A methionine sits in a loop of this target, a DUF2147 domain-containing protein from Paracoccus, beside a leucine and between two isoleucines. This greasy patch and a nearby arginine-rich surface formed the site for a nanobody. All structures and binding effects described here were computed, not measured.

Target: MKLASLLFPLALIAAQPAFAADPLAGIWQTSPGRDGGFGHVQIKPCGAGLCGTVVRTFDASGKAVQASDLGAAILDQVQPTGGGGYGEGRIINPESGRSYTARLTLRGDQLDVGGCILMICRNAGTWQRVE

Starting nanobody: EVQLVESGGGLVQPGGSLRLSCAASGFTYDYYAMAWFRQAPGKEREGVSGIIVREGITYYADSVKGRFTISSDNAKNTVYLQMNSLRPEDTAVYYCAREDVRPKKSKYQPSPVYWGKGTLVTVSS

Predicted starting complex, target first:
Amino acid sequence: MKLASLLFPLALIAAQPAFAADPLAGIWQTSPGRDGGFGHVQIKPCGAGLCGTVVRTFDASGKAVQASDLGAAILDQVQPTGGGGYGEGRIINPESGRSYTARLTLRGDQLDVGGCILMICRNAGTWQRVE
Amino acid sequence: EVQLVESGGGLVQPGGSLRLSCAASGFTYDYYAMAWFRQAPGKEREGVSGIIVREGITYYADSVKGRFTISSDNAKNTVYLQMNSLRPEDTAVYYCAREDVRPKKSKYQPSPVYWGKGTLVTVSS
């Protein structure tokens, strides 16, 4: 009876891939803007943090369009701060081009998105995970 | 060159009032925040109150809510901090700060924060 061979494959496979990725990474649907349009932002590791870029844009009816903010950087090197929080780095408003200190809160498949100037923080919306 | 000049500090008894002013000159950006910070001896500088001038959005630290009011006079490029019901723990050097929100020209360039030289507020019986 060979007990050692039964434990070998289970310990290696289950532990590693699930723990490597930051849970912020993925594709997120933005809250709609004033015109009802929205986008998909891809968040992925970059340098010492995470960055987000607009990878798709949609009109208010949900039709894919070629908006001027397609390809725009939205998040720049945001850092985990614990408890599902992300801070430091920048968040950029794609319409105005203005940047603010990023402040994000991850809650499962929802992402509260905001920015700060000095100590004044504003919520820019809640994004939904797409992928 | 840009400048922030604070005024209005002084000595006041507990329960008293002071109004601080921060006059800004030489700035060209039209979207910005102005804020008051304070630093007591032996302590770290802390935020007190701020305003996004174009939008009128304000912030107050919990320790000053209901006692302090921030306001702006855009014609004079000046921000005010009305300080009422002053307490000895409000004693500090008060600094005006400004952060301009620039249109993006460099992906990773942060917006600079400008500081005044400070004005001393002493609350003592």

Numbering is sequential along each chain, and residues are the nanobody's unless called the target's. Each variant was compared with the reference, the best design up to then.

## Variant 1

Lys107 to Ala, in CDR3, was predicted to be helpful and became the reference. The lysine had no steady contact, whereas alanine packed on the target's Ile92 and made a backbone hydrogen bond to its Ser99. The smaller side chain probably let the loop settle closer.

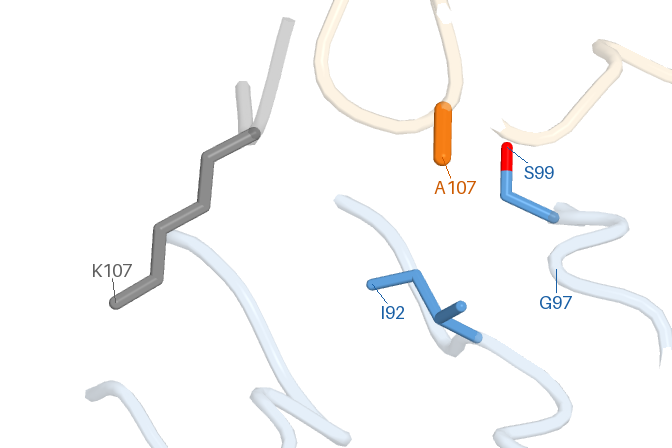
Lys107 to Ala near the target's Ile92, Gly97 and Ser99, with the old side chain gray, the new orange and the target blue. Here and below, any dashes link polar atoms that lie close in one sampled model; the discussion ignores those that don't recur across predictions.

## Variant 2

Arg102 to Phe, Tyr108 to Lys and Gln109 to Lys, all in CDR3, were together predicted to be very harmful. Arg102 had shared a backbone hydrogen bond with the target's Ser99, and Tyr108 had packed on its Ala73, Asp76 and Ile92. No reliable pose remained to show what replaced them.

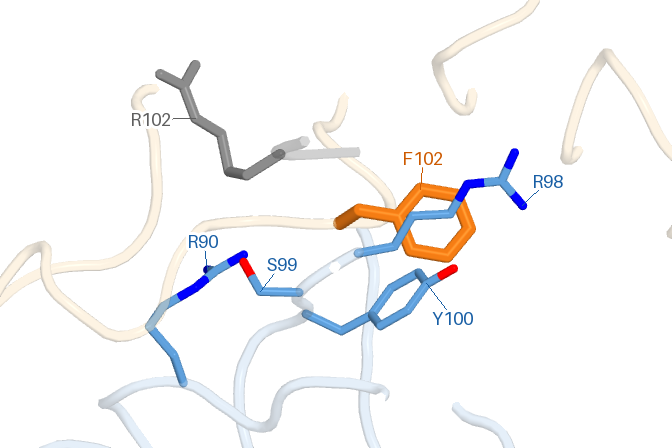
Arg102 to Phe, overlaid on the earlier pose near the target's Arg98, Ser99 and Tyr100.

## Variant 3

Alone, Arg102 to Phe was also predicted to be very harmful, leaving no dependable pose. It could thus account for the previous result. Phenylalanine can make the same backbone bond, so the contacts do not explain the loss.

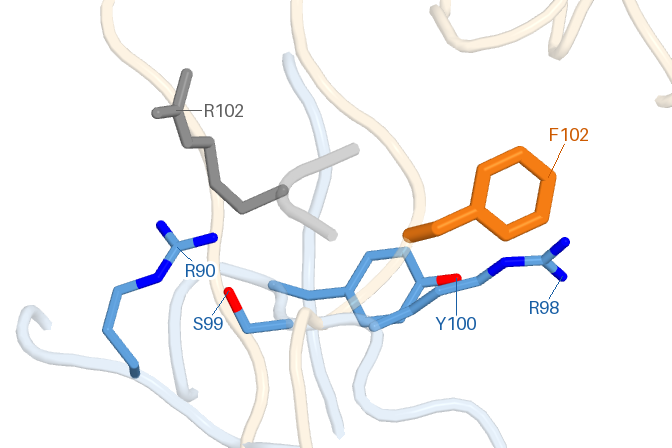
Arg102 to Phe on the earlier pose, with the target's Arg90, Arg98, Ser99 and Tyr100.

## Variant 4

Pairing Arg102 to Pro with Ala107 to Lys came out as severely harmful in the prediction. No convincing pose emerged. Proline cannot donate a backbone hydrogen bond, and lysine undid the earlier gain, so either could have contributed.

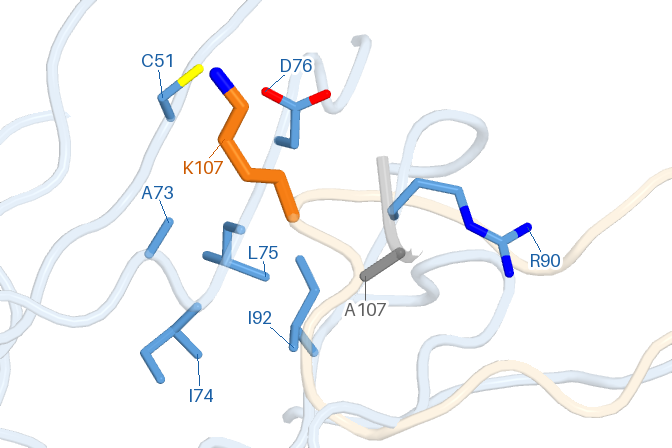
Ala107 to Lys, overlaid on the earlier pose near the target's Asp76, Arg90 and Ile92.

## Variant 5

Gln109 to Lys was predicted to be harmless, with no gain to carry forward. Both side chains only grazed the target's Arg90, suggesting a peripheral position.

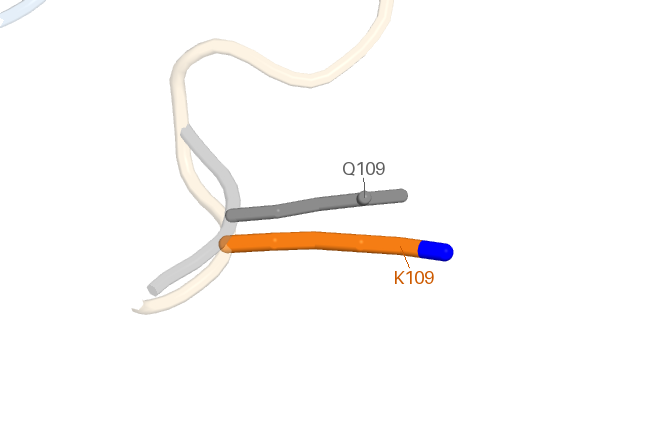
Gln109 to Lys, with no target residue near enough to draw.

## Variant 6

The prediction for Glu99 to Trp, in CDR3, was strongly harmful. Glutamate had packed on the target's Ile117 and Leu118 and hydrogen-bonded to that leucine's backbone. Tryptophan gave no trustworthy pose, perhaps because its ring was too bulky.

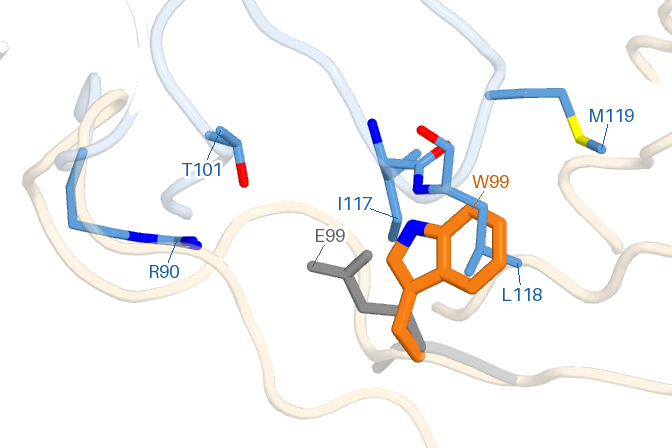
Glu99 to Trp, overlaid on the earlier pose near the target's Ile117, Leu118 and Met119.

## Variant 7

Ala35 to Asp in CDR1 and Tyr59 to Asp in CDR2 were jointly predicted to be harmful. Asp35 kept alanine's packing and added a hydrogen bond to the backbone of the target's Met119, but position 59 and the framework's Phe37 stopped packing on that methionine. Carboxylates probably suit this greasy patch poorly.

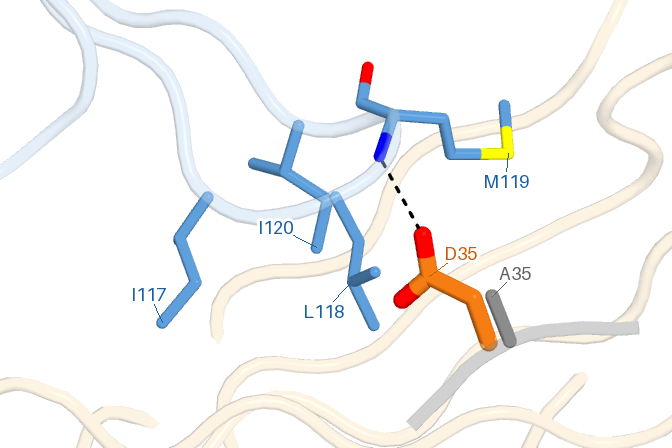
Ala35 to Asp beside the target's Leu118 and Met119.

## Variant 8

Ile51 to Phe, in CDR2, with Glu99 to Asp was predicted to be very harmful. Position 51 still only brushed the target's Ile120. The shorter aspartate kept glutamate's packing but lost the hydrogen bond to the target's Leu118, while Ala35 and Tyr59 came off its Met119. Neither mutation was isolated.

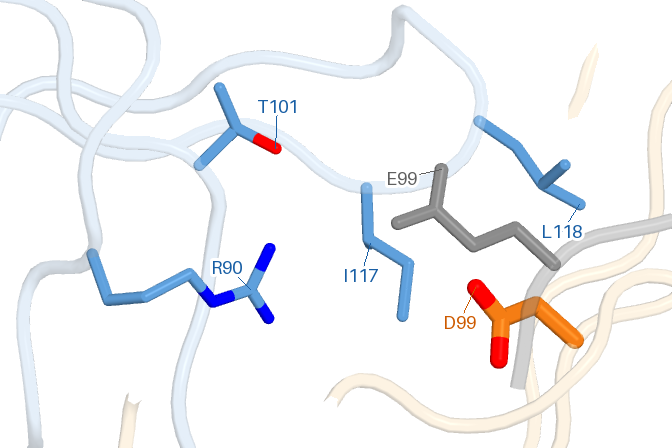
Glu99 to Asp near the target's Ile117 and Leu118.

## Variant 9

Ile52 to Met and Ile57 to Met in CDR2, plus Lys104 to Leu in CDR3, were computed to be highly harmful. Met57 and Leu104 gained packing on the target's Ile120 and Ile92, respectively. However, position 52 lost the target's Ile117 and Ala107 lost its hydrogen bond, which may have outweighed those gains.

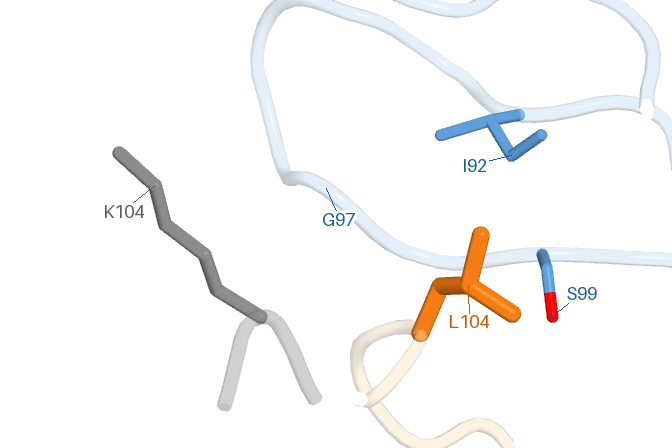
Lys104 to Leu near the target's Ile92, Gly97 and Ser99, with the old binder overlaid on the new pose.

## Variant 10

Ser111 to Pro, in CDR3, was predicted to be harmful. Both residues merely skimmed the target's Arg90, but Ala107 lost its bond to the target's Ser99 and Tyr108 left its Asp76. Proline's rigid backbone may have reshaped the loop.

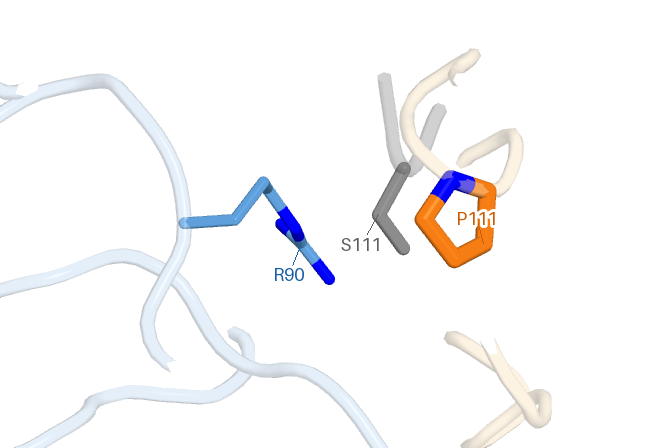
Ser111 to Pro beside the target's Arg90.

## Variant 11

Combining Glu99 to Asp with Tyr108 to Ala was harmful in the prediction. Aspartate again missed the backbone of the target's Leu118, suggesting too short a reach. Alanine also gave up tyrosine's packing, so the cause remained uncertain.

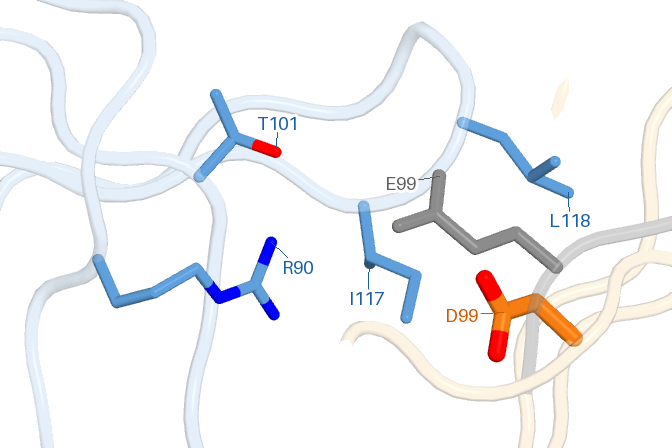
Glu99 to Asp with the target's Arg90, Thr101, Ile117 and Leu118.

## Variant 12

Arg102 to Leu, Ala107 to Lys and Tyr108 to Gly were predicted to be very harmful as a set. All three positions had held CDR3 against the target, and no credible pose survived to tell their effects apart.

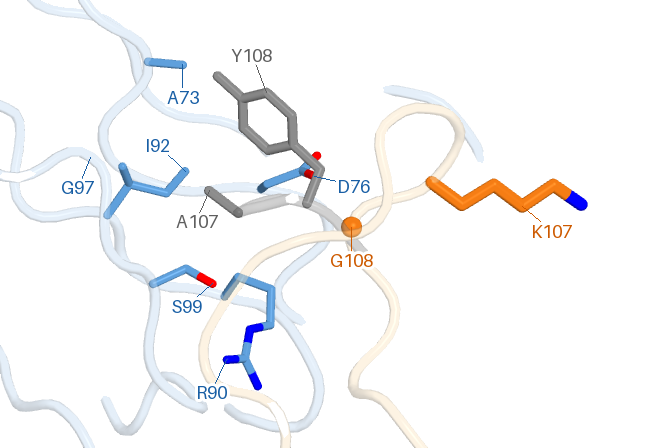
Tyr108 to Gly and Ala107 to Lys near the target's Ala73, Asp76 and Ile92.

## Variant 13

Asp100 to Glu, Pro103 to Thr and Tyr108 to Lys, all in CDR3, were predicted to be helpful together and formed the new reference. Position 100 stayed marginal. Where proline had hardly touched, threonine hydrogen-bonded to the backbone of the target's Gly97 and packed on its Arg98. Lys108 kept only the contact with the target's Asp76, an opposite charge, and Arg54 no longer sat near the like-charged target Arg98. Any of these could have helped.

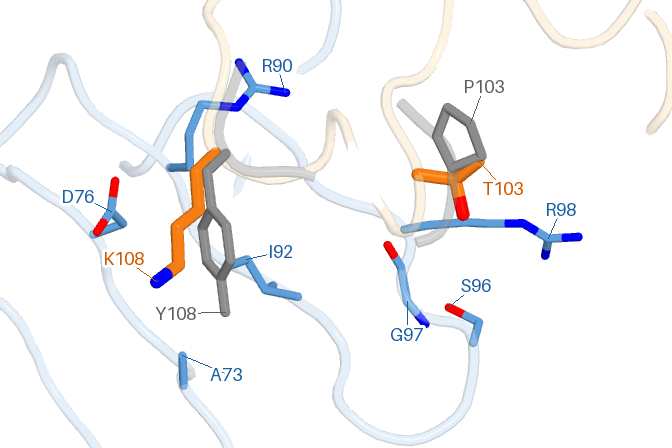
Tyr108 to Lys and Pro103 to Thr near the target's Asp76, Gly97 and Arg98.

## Variant 14

For Arg102 to Tyr, the predicted effect was very harmful. The pose shifted, and tyrosine packed on the target's Arg98 instead of bonding to its Ser99. Ile52 and Tyr59 also lost packing on the greasy patch. Arginine may support a loop shape that its replacements could not.

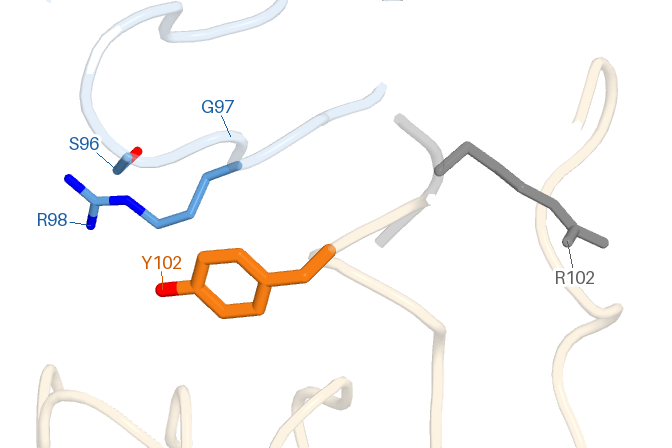
Arg102 to Tyr near the target's Ser96, Gly97 and Arg98, with the old binder overlaid on the new pose.

## Variant 15

Pro110 to Leu, in CDR3, was predicted to be strongly harmful. Proline had no steady contact, while leucine packed on the target's Arg90. Yet Thr103 lost its hydrogen bond and Ala107 lost both its bond and its packing, so the new contact seemed to displace the loop.

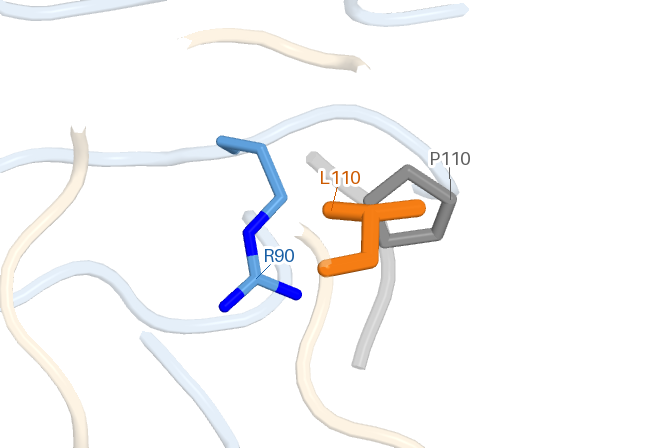
Pro110 to Leu beside the target's Arg90.

## Variant 16

Met34 to Ser, in CDR1, with Pro110 to Lys was predicted to be helpful, and both were kept. Ser34, like methionine, scarcely touched the target's Leu118, and Lys110 only grazed its Arg90. Elsewhere, Glu55 gained a hydrogen bond to the target's Tyr100, Thr103 bonded to its Ser96 backbone, and Ile57 regained packing on its Arg122. The benefit looked indirect and could not be assigned to either mutation.

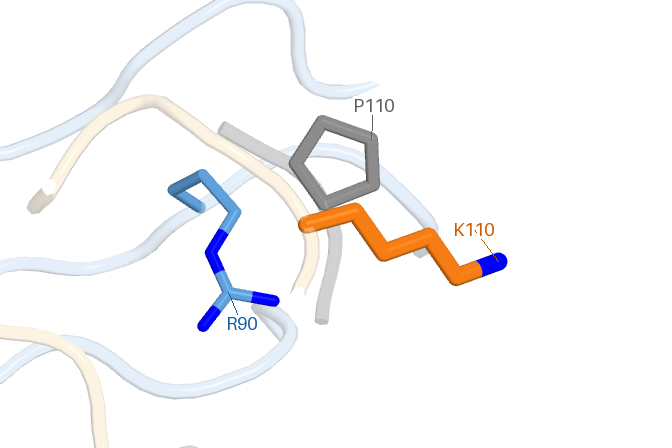
Pro110 to Lys beside the target's Arg90.

## What the target wants

Variant 16 was the best design, carrying Ser34, Glu100, Thr103, Ala107, Lys108 and Lys110. It was predicted to be far better than the start, with a confidently modelled interface.

Final nanobody: EVQLVESGGGLVQPGGSLRLSCAASGFTYDYYASAWFRQAPGKEREGVSGIIVREGITYYADSVKGRFTISSDNAKNTVYLQMNSLRPEDTAVYYCAREEVRTKKSAKQKSPVYWGKGTLVTVSS

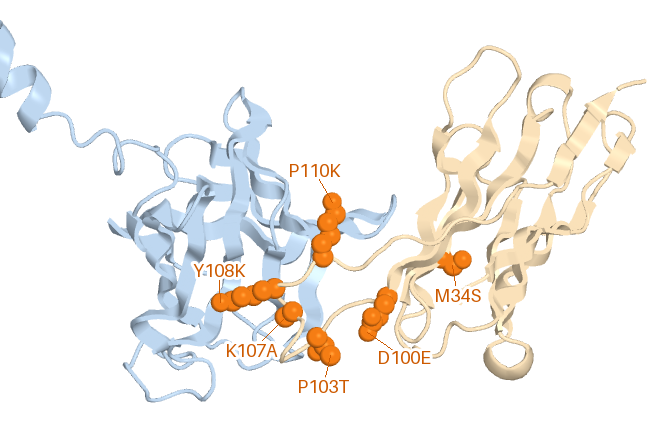
The final complex, with the target pale blue, the nanobody pale orange and the changed side chains as orange spheres.

The predictions favored nonpolar cover for the target's Ile117 to Ile120, supplied by Ala33, Ala35, Phe37, Ile52, Tyr59, Val101 and Val113. Position 99 did best as glutamate, although it retained only packing in the final model. Glu55 offered a complementary charge to the target's Arg122.

Along the target's Ser96 to Ser99, they favored hydrogen bonds involving the backbone, made by Arg102, Thr103, Lys104 and Ala107. Small alanine at 107 was the only gain traced to a single mutation, and lysine was acceptable at 108, beside the target's Asp76.

They argued against replacing Arg102 or Glu99, adding aspartates around the target's Met119, and placing leucine at 110 or proline at 111. A new contact was a poor trade when CDR3 lost its existing hold.